Shaping a minibinder for a Spirulina nucleotidyltransferase

The target is a nucleotidyltransferase family protein from Spirulina. Its binding site spans helices, a short strand and a loop, and mixes hydrophobic side chains with charged ones.

Target sequence: MINRTPHCLEIRPGLAIERDRLATLCQQWQIIKLELFGSVLRDDFHPTSDIDILATFHPTARITFFDLDQIESQLSPLLHNRPIDLTTRRAIEQSHNPIHRAAILNHTRLIYSL

The starting binder has 65 residues in three helices: MSEEFERLMREVREFFLRYDIDDYNIMEFYRYYKRFRAGGYSPEGFEELRRLFERIKREYRERRR

Modelled complex:
């Protein structure tokens, strides 16, 4: 079977996410893009690793730290209850560490877009 | 500690909503909050969180247009 279910996005072997549930969550929070970065994209990812996620919000969204905490808690069940480490794209762009900024922004994989 | 913590979180919520704090400072506060929570809500962690909030408030004033 070449074309499997369009309802799931396989991130890597043994880790998949339901597209409809992800889209509903992103729409609720005015997220326009979600991207993976970090070890989940590499061979050094292991069962206890946090999943690093980069969120791009609609320009009019006003996201608080309480919202970030809620988003992480809602994402974790969609990703097999793994710990989520959510970072906003705007926060990375505002970082004064150019090496860290480039390491993240140039090595992402898109999992949701509007 | 619980009473003071609740008061701090209420102040943080109001400040972050009212003053359009940049995402870098929101994320930095969130990292400290997660560390404070993971450390069992210690008095030392609370003081670190409170000091970070005071620093963010000062930085916001320095960014005025």

At the outset, the binder's second helix makes most of the contacts, lying against the target's Phe65 and Leu68 and its acidic Asp69, Glu72 and Asp85. All structures and outcomes here are computed, not measured in a lab. Each mutant is built from the best binder so far, called the reference, and compared with it.

Problem: Does the binder lose predicted affinity with tyrosine in place of Arg13 and asparagine in place of Lys34?

Solution: Yes, predicted affinity drops. In the reference, Arg13 rests on target Phe66, and Lys34 forms salt bridges with target Glu72 and Asp85. A short, neutral asparagine cannot replace that charge pairing, but the mutant has no reliable placement and either mutation could be responsible.

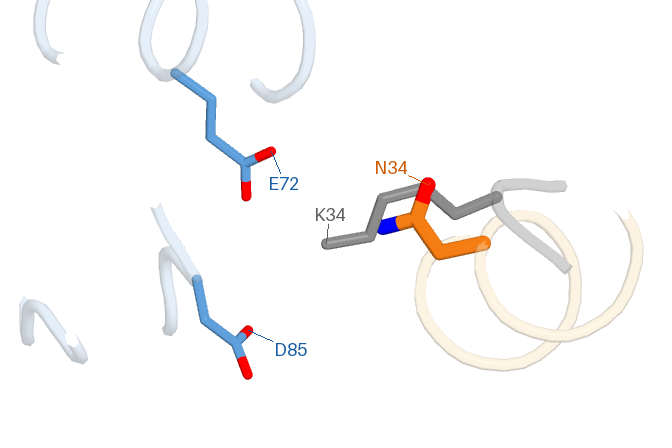
Asparagine in place of Lys34 by target Glu72 and Asp85, with the old side chain gray, the new one orange and target residues blue. These views use one predicted model apiece and draw its polar contacts as dashes; only those that persist from model to model count as bonds in the text.

Problem: Is the mutant with histidine in place of Lys34 and tyrosine in place of Arg37 expected to be a stronger binder?

Solution: No, it is predicted to be weaker. Arg37 pairs with target Asp69, so this mutant replaces both positive residues facing the acidic patch. Its position is uncertain, but mostly neutral rings probably complement those acids poorly.

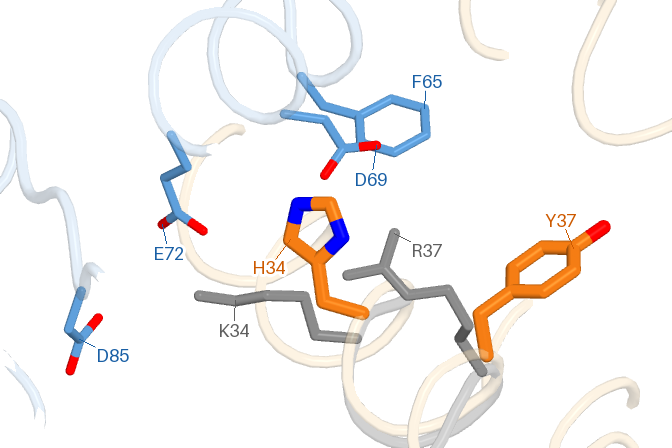
Histidine in place of Lys34 and tyrosine in place of Arg37, overlaid on the reference pose by target Asp69, Glu72 and Asp85.

Problem: Could tyrosine in place of Asp23, histidine in place of Met27 and leucine in place of Phe29 weaken the modelled interaction?

Solution: Yes, they are predicted to weaken it. Asp23 hydrogen bonds to target Thr88, Met27 lies against target Leu68, Thr87 and Ala91, and Phe29 touches target Phe65. With all three changed and no dependable structure, the cause stays open.

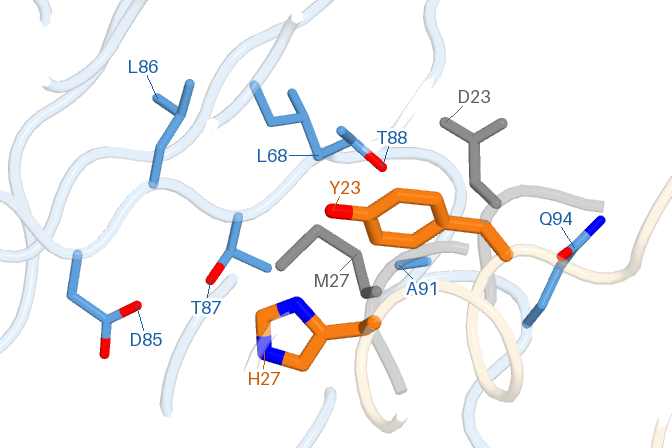
Tyrosine in place of Asp23 and histidine in place of Met27, near target Leu68, Thr87, Thr88 and Ala91.

Problem: What are phenylalanine in place of Asp23 and glutamate in place of Arg37 likely to do to binding?

Solution: They are expected to diminish it. The new contacts are unclear, but phenylalanine's side chain cannot hydrogen bond to target Thr88, and glutamate may repel target Asp69, which arginine attracts.

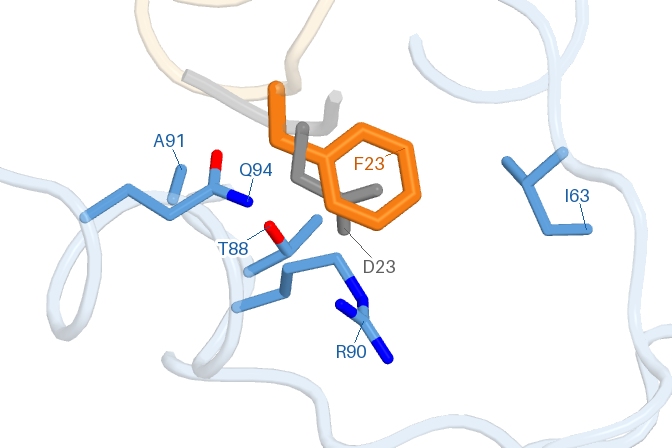
Phenylalanine in place of Asp23, near target Thr88, Arg90, Ala91 and Gln94.

Problem: If the binder took histidine in place of Tyr30 and phenylalanine in place of Leu49, would the modelled complex be more or less stable?

Solution: More stable, by prediction, and this becomes the reference. His30 keeps tyrosine's packing against target Phe65, Leu68, Asp69 and Glu72, and hydrogen bonds to Asp69 but no longer Glu72. From the third helix, Phe49 reaches target Phe65, whereas Leu49 has no steady contact.

Elsewhere, binder Val12, Phe16 and Tyr19 gain contacts with target Phe66, Thr64 and Arg62, while some contacts with target Ala91, Gln94 and Ser95 disappear. A closer fit around Phe65 may explain the gain, though neither mutation is tested alone.

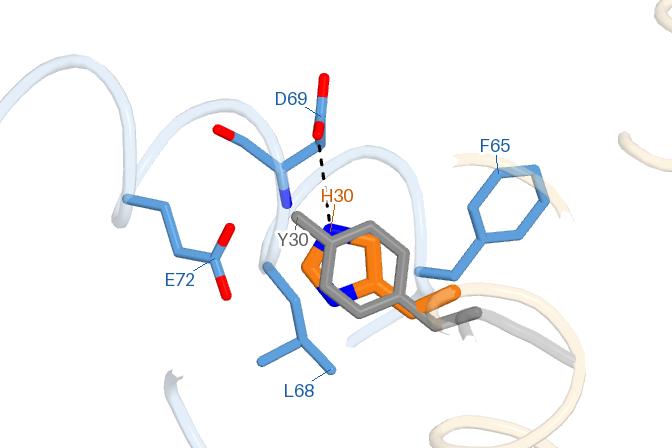
Histidine in place of Tyr30, among target Phe65, Leu68, Asp69 and Glu72.

Problem: Does predicted affinity fall with leucine in place of Val12 and arginine in place of Lys34?

Solution: Yes, the predicted loss is large. Val12 sits against target Phe65 and Phe66, where leucine may be too bulky. Arginine keeps the charge facing target Glu72 and Asp85 but has a broader tip. No trustworthy placement emerges to show which matters.

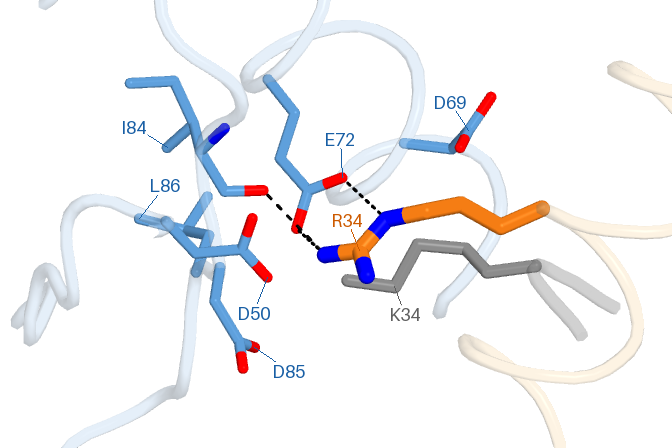
Arginine in place of Lys34, near target Asp69, Glu72 and Asp85.

Problem: Do asparagine in place of Tyr24, phenylalanine in place of Tyr33 and proline in place of Arg37 make a stronger predicted binder?

Solution: No, the prediction is far weaker binding. In the reference, Tyr24 only grazes the target, while Tyr33 lies against target Phe65 and Asp69. The mutant's arrangement is unresolved, but proline is a natural suspect, since it cannot form Arg37's salt bridge and tends to disrupt helices.

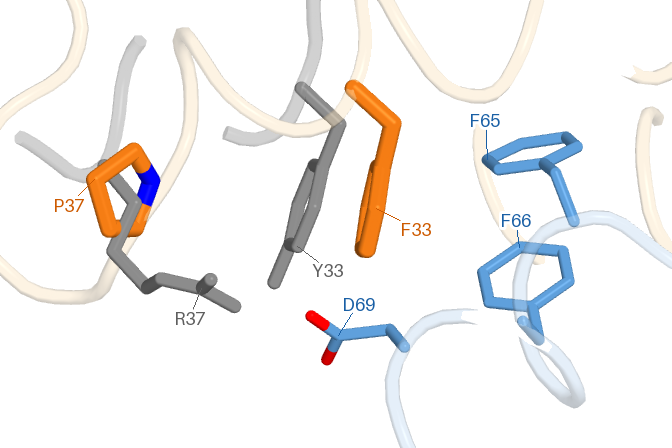
Phenylalanine in place of Tyr33 and proline in place of Arg37, by target Phe65, Phe66 and Asp69.

Problem: Could leucine in place of His30 and aspartate in place of Arg61 weaken the modelled interaction?

Solution: Unlikely; they are predicted to strengthen it, and both carry forward. Leu30 rests against target Leu68 and Asp69 without histidine's hydrogen bonds, which suggests those bonds are dispensable. Binder Tyr19 also loses its backbone bond to target Arg62, and position 61 makes no steady contact before or after. The contacts do not explain this gain.

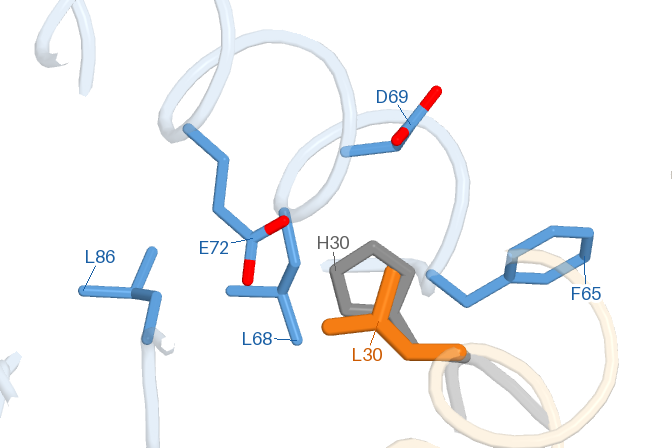
Leucine in place of His30, near target Phe65, Leu68, Asp69 and Glu72.

Problem: What are asparagine in place of Met27 and isoleucine in place of Leu30 likely to do to binding?

Solution: They are predicted to diminish it sharply. Asparagine is shorter and more polar than the methionine touching target Thr87. Isoleucine branches nearer the backbone than leucine and may fit poorly against target Leu68. Both explanations are tentative without a reliable structure.

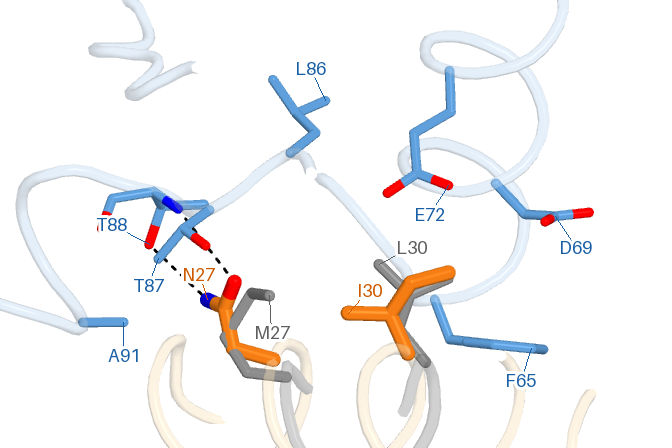
Asparagine in place of Met27 and isoleucine in place of Leu30, near target Phe65, Asp69 and Thr87.

Problem: With glycine in place of Leu30 and methionine in place of Lys34, would the modelled complex be more or less stable?

Solution: It is predicted to be much less stable. Glycine removes the side chain touching target Leu68 and can loosen a helix. Methionine lacks the charged tip that links Lys34 to target Glu72, Asp85 and the backbone of Ile84. Either could matter, and the mutant's placement is uncertain.

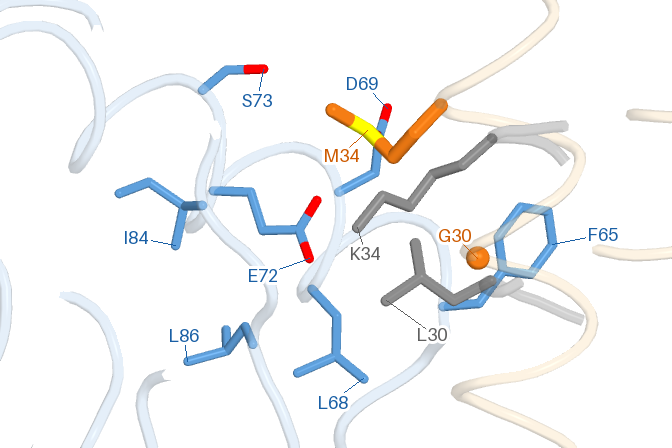
Glycine in place of Leu30 and methionine in place of Lys34, overlaid on the reference pose by target Leu68, Glu72 and Ile84.

Problem: Does the binder lose predicted affinity with valine in place of Ile26 and arginine in place of Lys34?

Solution: Yes, computed affinity falls steeply. Val26 still touches target Phe65, and Arg34 keeps both salt bridges while its hydrogen bond moves from the backbone of target Ile84 to that of Leu86. Binder Leu30 and Arg37 even gain contacts with target Glu72, so the contacts offer no clear explanation. Both mutants carrying Arg34 fare badly, hinting that charge alone is not enough, though each has another mutation.

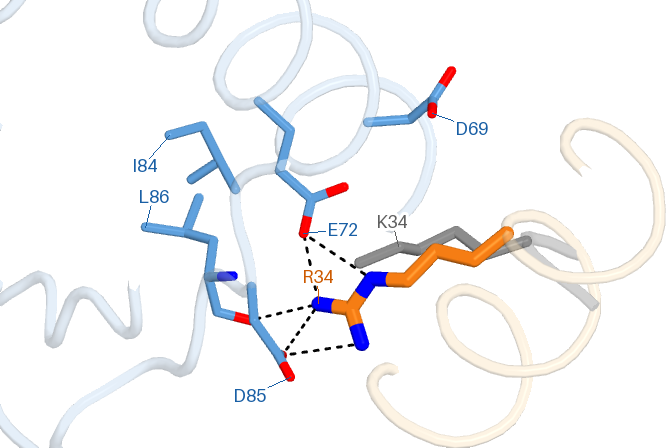
Arginine in place of Lys34, beside target Glu72, Ile84, Asp85 and Leu86.

Problem: Is the mutant with serine in place of Tyr24 and tyrosine in place of Arg37 expected to bind more strongly?

Solution: No, it is predicted to bind far more weakly. Ser24 makes a backbone hydrogen bond to target Gln94, which Tyr24 merely brushes. Tyr37, however, finds no steady partner, so losing the salt bridge to target Asp69 seems the likelier cause.

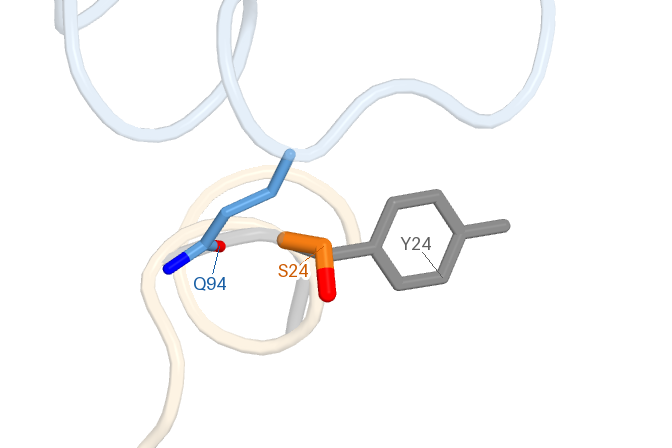
Serine in place of Tyr24, beside target Gln94.

Problem: Could lysine in place of Arg13, methionine in place of Phe16 and leucine in place of Tyr24 weaken the modelled interaction?

Solution: Yes, it is expected to weaken greatly. Arg13 covers target Phe66, and Phe16 meets target Thr64 and Phe65. Both have flat groups that may suit this surface better than lysine and methionine do. The new contacts cannot be read with confidence, and Leu24 may contribute too.

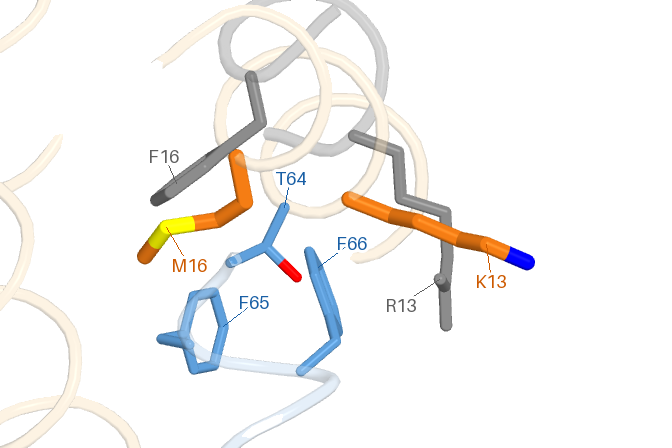
Lysine in place of Arg13 and methionine in place of Phe16, overlaid on the reference pose by target Thr64, Phe65 and Phe66.

Problem: What are methionine in place of Val12 and tryptophan in place of Asp20 likely to do to binding?

Solution: They are predicted to reduce it severely. Tryptophan cannot replace the salt bridge from Asp20, in a binder loop, to target Arg62. Methionine, like leucine earlier, may crowd target Phe65 and Phe66, though no dependable structure confirms this.

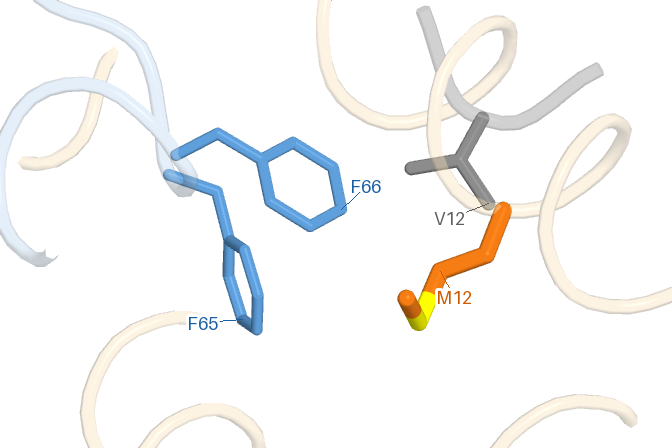
Methionine in place of Val12, beside target Phe65 and Phe66.

Problem: If the binder had tyrosine in place of both Asp23 and Met27, would the modelled complex be more or less stable?

Solution: Far less stable, by prediction. In this reference, Asp23 both hydrogen bonds to target Thr88 and pairs with target Arg90. The mutant's position is unsettled, but two large, neutral rings plausibly cost that charge pairing and crowd the target's strand.

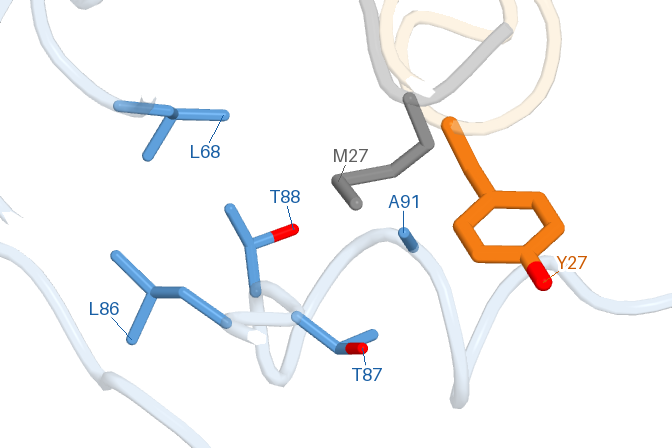
Tyrosine in place of Met27, overlaid on the reference pose by target Leu86, Thr87 and Thr88.

Problem: Does predicted affinity fall with serine in place of Phe16 and tyrosine in place of Met27?

Solution: Yes, it is computed to fall a long way. Ser16 gives up the ring's packing against target Thr64 and Phe65 and only skims target Arg62. Tyr27 hardly meets target Leu86 and Thr87. Binder Leu30 gains contact with Phe65, apparently too little to compensate.

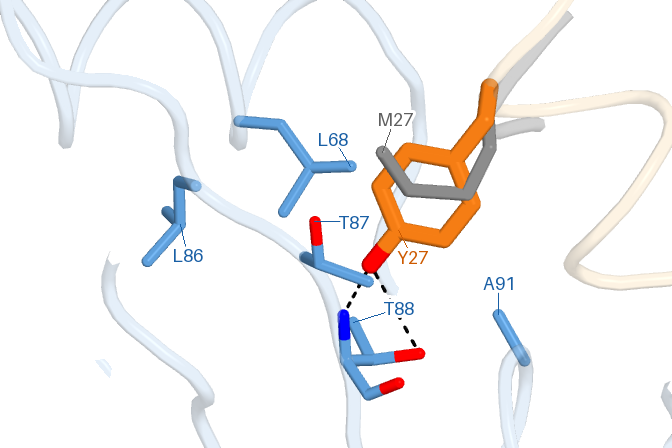
Tyrosine in place of Met27, near target Leu68, Leu86 and Thr87.

Problem: Do leucine in place of both Phe29 and Phe46, and tyrosine in place of Arg64, make a stronger predicted binder?

Solution: Yes, it is predicted to be stronger and becomes the reference. Leu29 keeps the contact with target Phe65, and binder Leu30 now reaches that ring too. Binder positions 46 and 64 have no steady target contact before or after. Smaller side chains may let the helices settle around Phe65, but no single mutation can take the credit, and Leu29 also appears in an earlier mutant that fares worse.

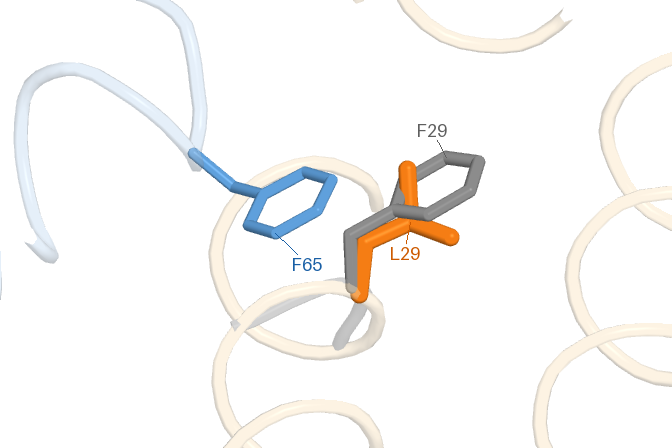
Leucine in place of Phe29, beside target Phe65.

Problem: Could lysine in place of Ile26 and asparagine in place of Phe53 weaken the modelled interaction?

Solution: Yes, weakening is predicted, so the reference stays. Lys26 trades isoleucine's contact with target Phe65 for packing on target Ile63 and a hydrogen bond to its backbone. Contact with target Leu68 passes from binder Leu30 to Met27. Poorer cover for Phe65 may be the cost, though Asn53, with no steady target contact, could also disturb the binder's own packing.

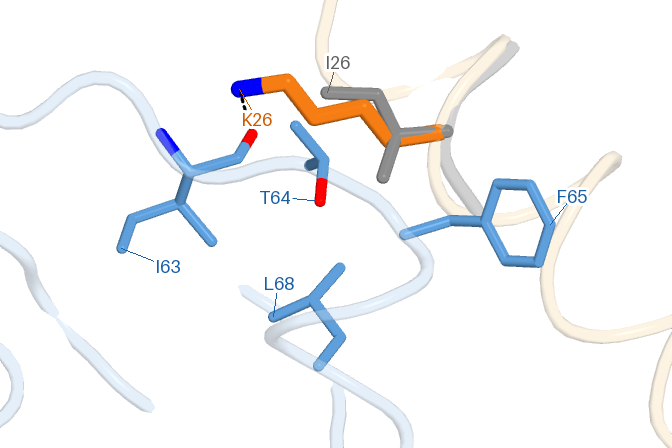
Lysine in place of Ile26, near target Ile63, Thr64, Phe65 and Leu68.

The best design carries Leu29, Leu30, Leu46, Phe49, Asp61 and Tyr64, and is predicted to bind far better than the start, with a confidently modelled interface.

Final sequence: MSEEFERLMREVREFFLRYDIDDYNIMELLRYYKRFRAGGYSPEGLEEFRRLFERIKREYDERYR

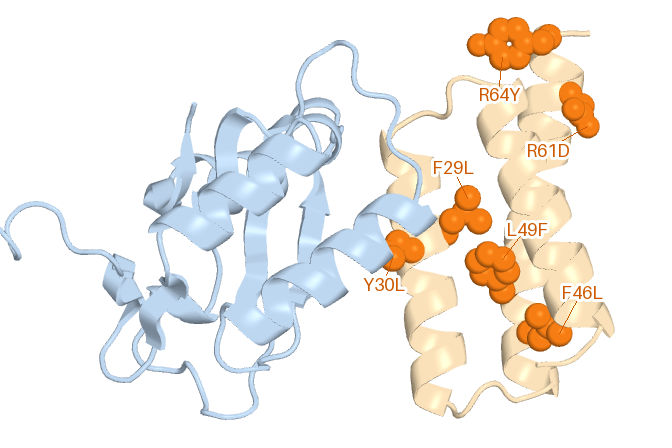
The whole final complex, with the target pale blue, the binder pale orange and side chains that differ from the start as orange spheres.

The predictions favor a hydrophobic cradle for target Phe65, formed by binder Val12, Phe16, Ile26, Leu29, Leu30, Tyr33 and Phe49. Binder Met9, Val12 and Arg13 cover target Phe66, and Met27 rests on target Thr87. Around this center they favor matched charges: binder Asp20 with target Arg62, Asp23 with target Arg90, Lys34 with target Glu72, and Arg37 with target Asp69.

They disfavor removing those charges, enlarging binder Val12, taking the ring from position 16, or putting a ring or a short polar residue at 27. Even arginine in place of Lys34 deserves caution. Because every mutant combines mutations, these preferences are inferred, but together they suggest enclosing the target's Phe65 while preserving the salt bridges around it.